The target was a DUF4258 domain-containing protein from Chlorobiaceae, and the binder was an antibody Fv, made of a heavy and a light variable domain.

Target sequence: MLILTRHCKEMLEQRNIVETLVYSAVEKPDKVENHDDGTRHYLKKIDNNNKWLRIIVNVQEDPNKAVTAFFDRRLRKKV

Starting design: VH: EVQLVQSGAEVKKPGESLRISCKGSGYTFTSAYISWVRQMPGKGLEWMGRIDPDDSDTNYSPSFQGHVTLSADKSISTAYLQWSSLKASDTAIYYCARSESSDTYILQSWGQGTLVTVSS VL: DIQMTQSPSSLSASVGDRVTITCRASQSIEYYLNWYQQKPGKAPKLLIYAAEVLRSGVPSRFSGRLSGTDFTLTISSLQPEDFATYYCQQDDDLPFTFGQGTKVEIK

Predicted structure:
């Protein structure tokens, strides 16, 4: 179960990222990173532009809270 | 718990060789990059370069290219910073730091630092 | 190389003050900017990454914001334990350069 913080929703609007894309990427990610600060990063490749969406989720809270999301262009060089 | 443990302080003379180490534990060593950061006495932080311990792929800051060598031995979860010929200007604290992901360069975990003193 | 110009180089402030440190990139780096805190004799500690994401366990008085190529670290109410030097670092393109640092002294 995932909720988006107010900050995350503001960032999605600024970055033109549709909220439904965030939920689908968390549900079915292409890569998951567990970070030692209590966050989990979900990565989803967006096929039509070879872009990678990164969603940063605080998993220390119940329900889990998406803190922010952005397109991470550096992943195109390695993944 | 993620830990990076560096080798102890070194006192050297100009022209001598040196290799210092950074041993990682608490994570899969080959899943993360190791960067090296220099801090000269009373100065700021300088990114020196990084190594992917999985395949030994390296990138160096132009300021350090040709002056130092980065390497790793993944069988013992250890990264190395090496000089073939030290200079007095190499006197500094050297930190290793790791990223959580092979695709990000956020320095989330840091070693305690290794003081290298080079004097005639 | 991407140059990171950090200001001020030092400041003195009283406990409870709002402190703002600025870092300017020489070119667009989007949100690929990290903030570190270093106390004397200690290794640096990551505070903020992706310009705005507060690392878990870092006090909420710390915040990061960006506008174009200008990045700010704000401490909303300075505490005695915030005496340290603060560094920004870009991680957009190699080499991943640091700012020169800002020393914060408590008066």
């Amino acid at each position: 179960m995932l909720i988006l913080t107010r900050h995350c929703k503001e960032m999605l609007e600024q970055r033109n990222i549709v909220e439904t894309l965030v939920y689908s990427a968390v549900e079915k990610p292409d890569k998951v990173e567990n970070h030692d600060d209590g966050t989990r990063h979900y990565l989803k490749k967006i096929d039509n532009n070879n872009k990678w969406l990164r969603i940063i989720v605080n998993v220390q809270e119940d329900p889990n809270k998406a803190v922010t999301a952005f397109f991470d262009r550096r992943l195109r060089k390695k993944v | 718990e993620v830990q990076l443990v560096q080798s102890g302080a070194e006192v050297k003379k100009p022209g001598e060789s040196l290799r210092i180490s950074c041993k990682g534990s608490g994570y899969t060593f080959t899943s993360a990059y190791i960067s090296w950061v220099r801090q000269m006495p009373g100065k700021g932080l300088e990114w020196m370069g990084r190594i992917d311990p999985d395949d030994s792929d390296t990138n160096y800051s132009p300021s350090f290219q040709g002056h130092v060598t980065l390497s790793a031995d993944k069988s013992i979860s250890t990264a190395y910073l090496q000089w073939s010929s030290l200079k007095a200007s190499d006197t500094a604290i050297y930190y290793c730091a790791r990223s959580e992901s092979s695709d990000t360069y956020i320095l989330q975990s840091w070693g305690q630092g290794t003081l290298v003193t080079v004097s005639s | 190389d991407i140059q990171m110009t950090q200001s001020p180089s030092s400041l003195s402030a009283s406990v409870g003050d709002r402190v703002t440190i600025t870092c300017r990139a020489s070119q667009s780096i989007e949100y690929y900017l990290n903030w570190y805190q270093q106390k004397p004799g200690k290794a640096p500690k990551l505070l903020i990454y992706a310009a705005e994401v507060l690392r878990s366990g870092v006090p909420s008085r710390f915040s990061g914001r960006l506008s174009g190529t200008d990045f700010t670290l704000t401490i909303s109410s300075l505490q005695p334990e915030d005496f340290a030097t603060y560094y920004c670092q870009q991680d957009d393109d190699l080499p991943f350069t640091f700012g020169q640092g800002t020393k914060v002294e408590i008066k």

The site spanned helices, strands and loops. It included an acidic stretch (E33, D36 and D37, around H35), a basic stretch near the C terminus (R73, R74, K77 and K78), and nonpolar side chains such as M11, I56 and F70. Binder residues are always marked heavy or light here, and unmarked residues belong to the target. Numbering runs sequentially along each chain and follows no antibody scheme.

All structures and effects were computed rather than measured, with each outcome reflecting how a predicted interface was rated. Each candidate was built from, and compared with, the best design so far, called the reference.

The first candidate carried light D92Q, which was expected to reduce affinity. The mutation replaced a negative charge in CDR-L3 with a longer, neutral amide. Neither the starting design nor the candidate could be placed reliably on the target, so no particular contact could explain the result. The aspartate was retained.

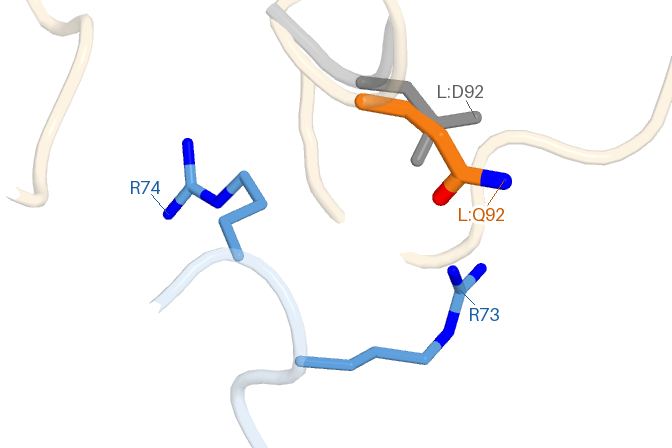
Light D92Q with target R73 and R74, showing the old side chain in gray, the new one in orange and target residues in blue. Throughout, dashed lines are the polar contacts of just the one model drawn; the text counts only contacts that most of the models share.

Heavy S101H in CDR-H3 was then combined with light Y32D in CDR-L1, and the modelled interface deteriorated. One mutation exchanged a small hydroxyl side chain for an imidazole, and the other exchanged an aromatic ring for a short acid. The binding geometry remained uncertain, and the pair alone could not show which change mattered. Neither was kept.

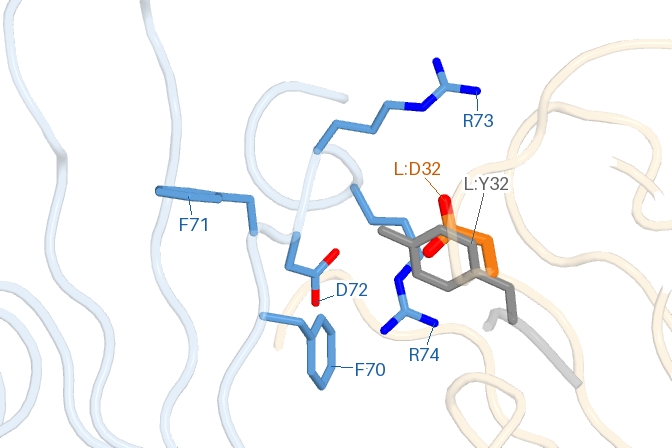
Light Y32D with target F70, F71, D72, R73 and R74.

Light Y32D on its own was also expected to reduce affinity. Aspartate at this position was therefore unfavorable even with the heavy chain untouched. Losing the ring or adding the charge might have been responsible, but there was no dependable structure to decide between them. The starting design remained the reference.

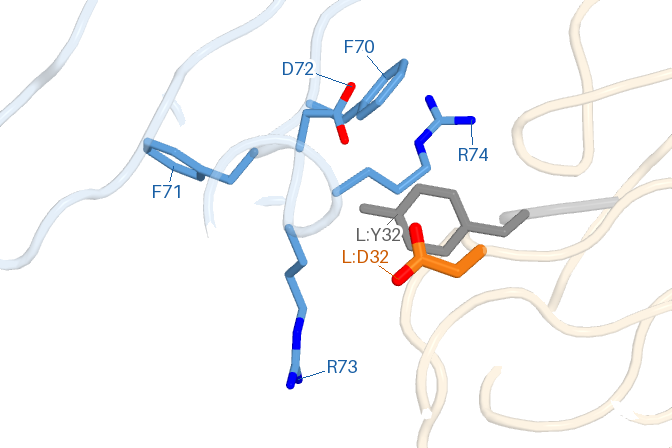
Light Y32D beside the target segment from F70 to R74.

With light Y32F, the modelled interface improved, and the Fv now adopted a well-defined position on the target. Light F32 rested against F70, D72, R73 and R74. Phenylalanine is tyrosine without the hydroxyl, so this result, together with the aspartate result, suggested that the position suited a ring with no polar group. The tyrosine's own contacts were too uncertain for a direct comparison. This candidate became the reference.

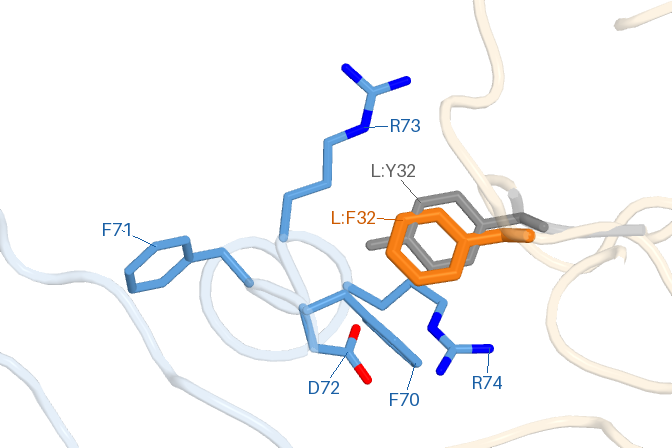
Light Y32F and target residues F70 through R74.

Light V53I, in CDR-L2, was expected to reduce affinity sharply. The valine had been in contact with T68, whereas with isoleucine the complex could no longer be predicted with confidence. Isoleucine is larger by only a methylene group, so a plausible reading was that this spot had little spare room. The valine stayed.

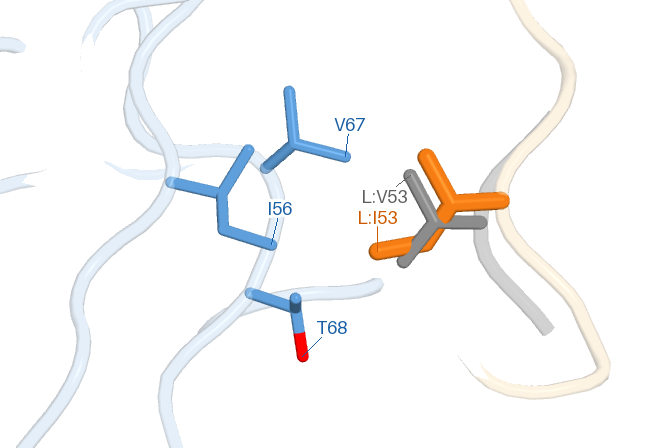
Light V53I with target I56, V67 and T68.

The next candidate paired heavy S101Y with heavy S102P, and its modelled interface deteriorated greatly. In the reference, heavy S101 made a hydrogen bond to E33 and heavy S102 grazed K31. After the mutations, no reliable binding arrangement remained. A bulky tyrosine could have disrupted the hydrogen bond, and proline could have restricted the backbone of CDR-H3, but their effects were not separated. Both were discarded.

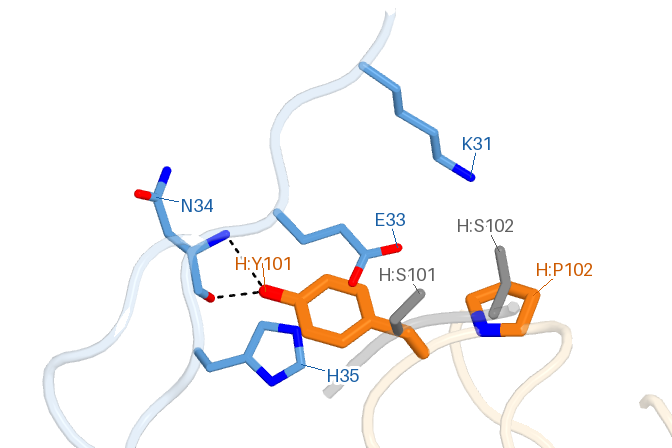
Heavy S101Y and heavy S102P with target K31, E33, N34 and H35.

Heavy E100A and heavy T104S together were expected to enhance affinity. Heavy E100 had lain against H35 with its negative charge close to D36, and alanine kept the H35 contact without that charge. Heavy T104 had leaned on R74, whereas the serine only brushed E33 and H35.

Nearby, heavy D103 gained contact with K31 and a backbone hydrogen bond to R54, and heavy Y105 settled against R74. Light E52 lost its contact with M11, and light R55 its salt bridge to D36. Relief of repulsion at the acidic stretch was a reasonable explanation, although neither mutation could be credited alone. Both were carried forward.

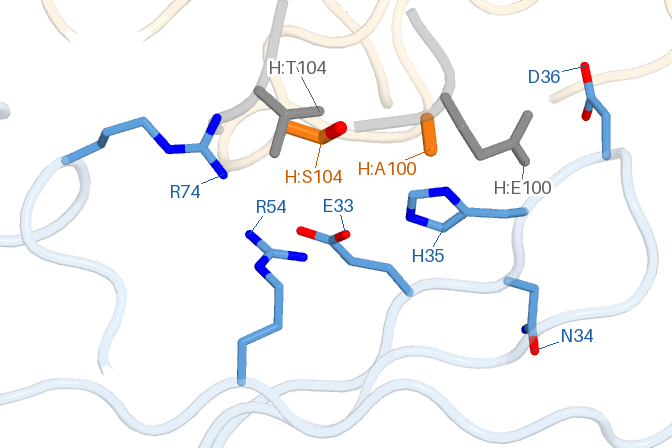
Heavy E100A and heavy T104S with target E33, H35, D36, R54 and R74.

When heavy Y105F was combined with light E52D, the modelled interface improved. The ring at heavy 105 lay against R74 with or without its hydroxyl. Light E52 had formed a salt bridge with R15, while the shorter aspartate made only glancing contact with H7 and M11. Light D91 gained a backbone hydrogen bond to R74. Meanwhile, heavy D103 lost its packing against K31, light F32 its packing against R73, and light S56 its backbone hydrogen bond to D37. This mixed exchange did not clearly explain the gain. Both mutations entered the reference.

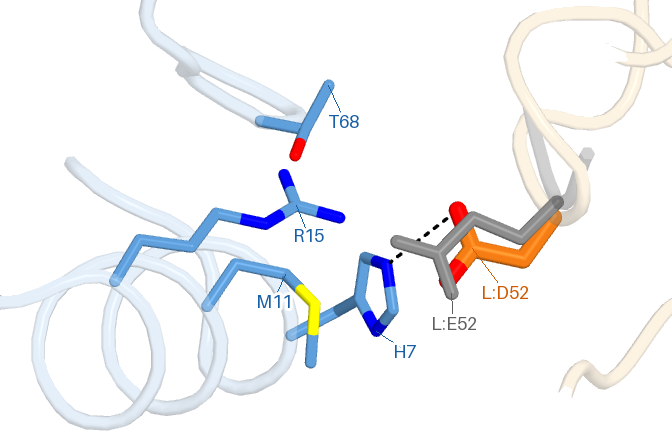
Light E52D with target H7, M11, R15 and T68.

Light Y31V, in CDR-L1, was expected to enhance affinity. The tyrosine had contacted R15 and F70 and made a hydrogen bond to the backbone of F71. Valine kept only the F70 contact, and light Y49 also lost touch with I56. The contacts thus offered no direct explanation, though a compact nonpolar side chain may have fitted more easily beside F70. The valine was adopted.

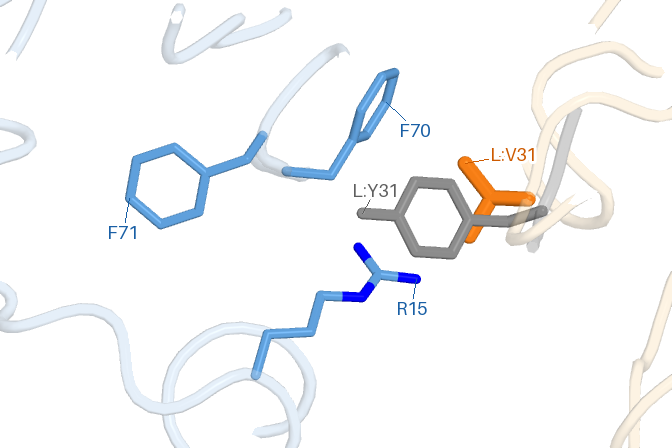
Light Y31V with target R15, F70 and F71.

In CDR-L3, light D91L made the modelled interface deteriorate severely. The aspartate had formed a salt bridge with R74, whereas leucine, similar in shape but uncharged, held that arginine only through a backbone hydrogen bond. Other backbone hydrogen bonds disappeared, from heavy D103 to R54, light S28 to R73 and light D92 to K77. A new salt bridge between heavy D52 and K78 evidently did not compensate. Charge pairing with R74 appeared to be an anchor, and light D91 was retained.

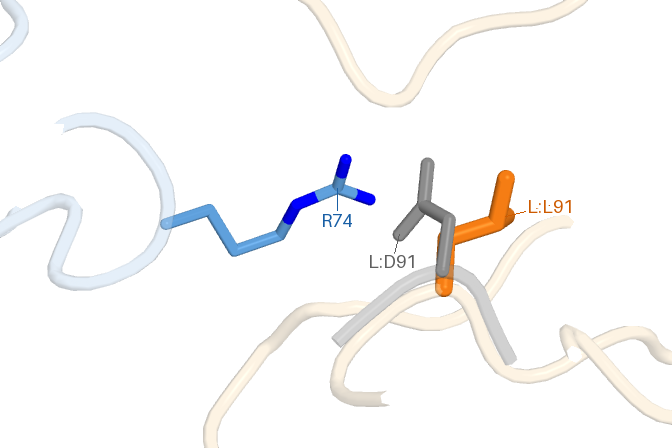
Light D91L with target R74.

Heavy S109D, in CDR-H3, was expected to reduce affinity. The serine had been hydrogen bonded to D36, and the mutation put a negative charge beside that same carboxylate. Heavy Q108 picked up a hydrogen bond to D36, but light D93 lost its salt bridge to K77. Repulsion at the acidic stretch was the likely cost, and the reference was left as it was.

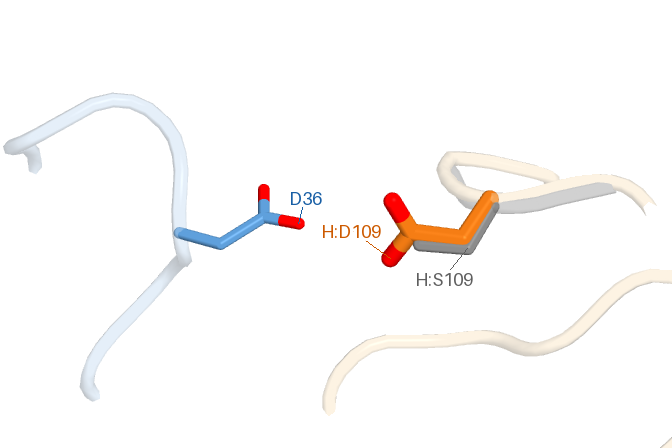
Heavy S109D with target D36.

A candidate carrying light D92Y showed a large deterioration of the modelled interface. Light D92 had made salt bridges with R73 and K77, as well as a backbone hydrogen bond to K77. Tyrosine kept none of these and scarcely reached R74, while light S28 lost its backbone hydrogen bond to R73. Glutamine had also been unfavorable here in the starting design, so the shared problem was probably the loss of negative charge. The aspartate stayed.

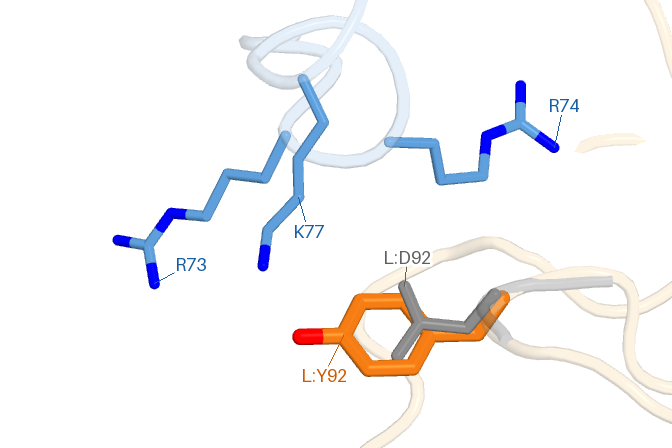
Light D92Y with target R73, R74 and K77.

Heavy S109N left the expected affinity essentially unchanged. Like serine, asparagine made a hydrogen bond to D36. That target residue also gained a hydrogen bond from heavy Q108 and a salt bridge from light R55, without a net benefit. Asparagine is close to aspartate in size, so the comparison suggested that charge, more than bulk, had been the trouble with heavy S109D. The reference kept its serine.

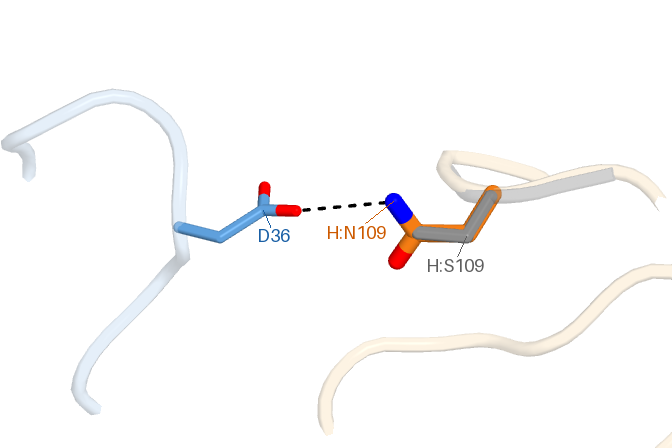
Heavy S109N with target D36.

For light D91P, the expected reduction in affinity was large. The salt bridge to R74 gave way to a marginal contact, and heavy F105 no longer lay against that arginine. Proline may also have strained the loop, but leucine had fared very poorly too, which pointed to the missing carboxylate as the common cause. The mutation was dropped.

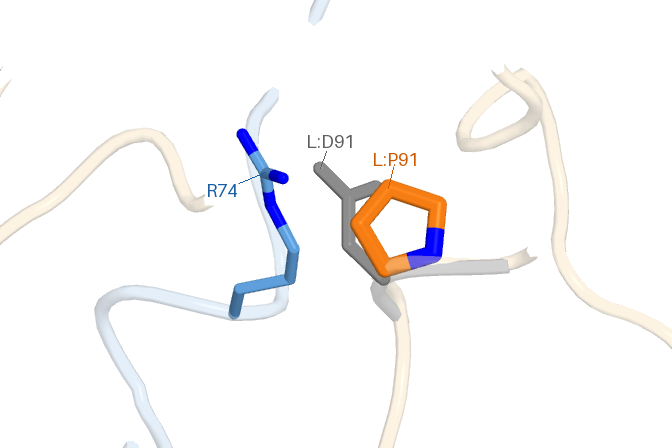
Light D91P with target R74.

Heavy S101D and light F32L were introduced together, and the modelled interface deteriorated. At heavy 101, aspartate gained a salt bridge to K31 and still touched E33, but like charges now sat where serine had made a hydrogen bond. At light 32, leucine kept the contacts with F70 and R74 and lost the one with D72. Elsewhere, light Y49 met I56 and light D52 formed a salt bridge with R15. Repulsion from E33 or loss of the ring could have outweighed these gains, and neither mutation was kept.

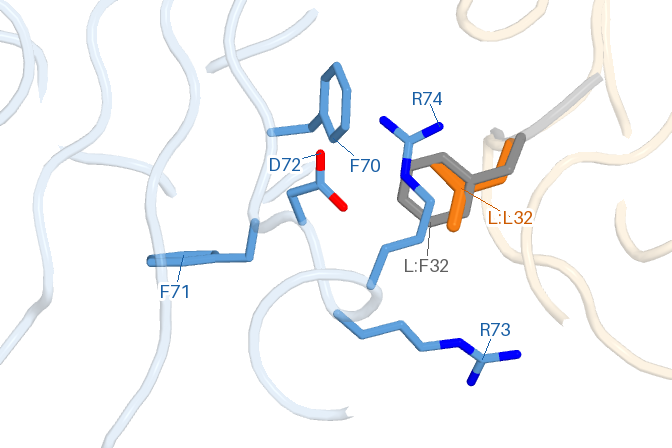
Light F32L with target F70, F71, D72, R73 and R74.

Heavy S102L was expected to enhance affinity. Serine and leucine both made a backbone hydrogen bond to K78, and the only new contact was a salt bridge elsewhere, between light R55 and D36. The local contacts therefore did not account for the gain, although leucine might have subtly changed how CDR-H3 sat. This candidate became the reference.

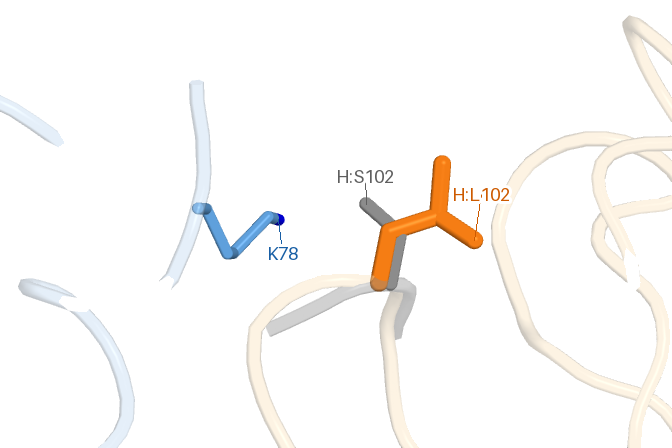
Heavy S102L with target K78.

With light A50M, in CDR-L2, the modelled interface deteriorated. Both side chains touched F70, but the neighboring framework residue, light Y49, lost its hydrogen bond and packing with H41 and came to lie against D37. Light S56 gained a hydrogen bond to Q60. The longer methionine seemed to disturb its surroundings without finding a new partner of its own, and the alanine was retained.

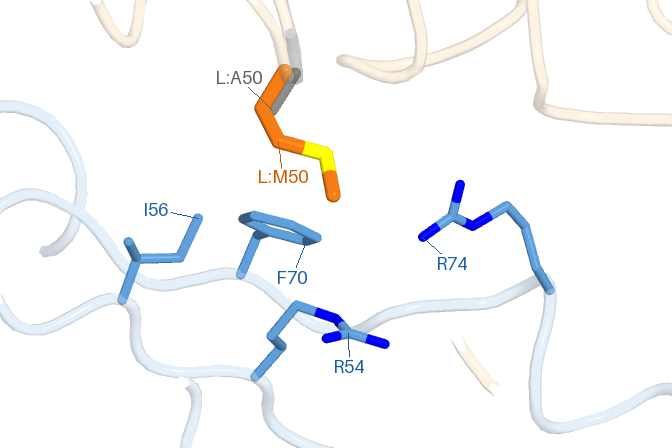
Light A50M with target R54, I56, F70 and R74.

The best design overall was the reference established by heavy S102L. It carried heavy E100A, S102L, T104S and Y105F, together with light Y31V, Y32F and E52D. Its interface was predicted with confidence, and its expected affinity was far greater than that of the starting design.

Final design: VH: EVQLVQSGAEVKKPGESLRISCKGSGYTFTSAYISWVRQMPGKGLEWMGRIDPDDSDTNYSPSFQGHVTLSADKSISTAYLQWSSLKASDTAIYYCARSASLDSFILQSWGQGTLVTVSS VL: DIQMTQSPSSLSASVGDRVTITCRASQSIEVFLNWYQQKPGKAPKLLIYAADVLRSGVPSRFSGRLSGTDFTLTISSLQPEDFATYYCQQDDDLPFTFGQGTKVEIK

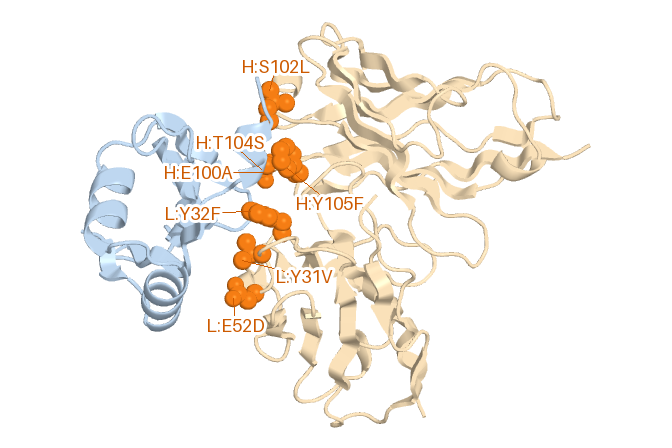
The whole final complex, with the target in pale blue, the binder in pale orange and the side chains that differ from the start as orange spheres.

Taken together, the predictions favored acidic side chains facing the target's basic stretch. In the final design, light D91 paired with R74, light D92 and light E30 with R73, light D93 with K77, and heavy D103 with K78 and also K31. The evidence was strongest at light 91 and 92, where every replacement tried was unfavorable. Around F70, the predictions favored nonpolar side chains of the appropriate size: phenylalanine at light 32, valine at light 31 and alanine at light 50. Valine was also preferred at light 53, and the ring of heavy F105 lay against R74.

The acidic stretch was best met by small, neutral polar or basic side chains. Heavy A100 and heavy Q108 contacted H35, heavy S101 made a hydrogen bond to E33, light Y49 bonded to D37 and H41, and heavy R98 and light R55 paired with D36. Heavy 109 accepted serine or asparagine, and heavy 102 favored leucine for reasons that remained unclear. The predictions argued against removing the acids at light 91 and 92, placing an acid beside D36 or at light 32, and enlarging light 50 or 53. They also cautioned against replacing heavy S101 or putting proline at heavy 102, though those changes were seen only in combinations.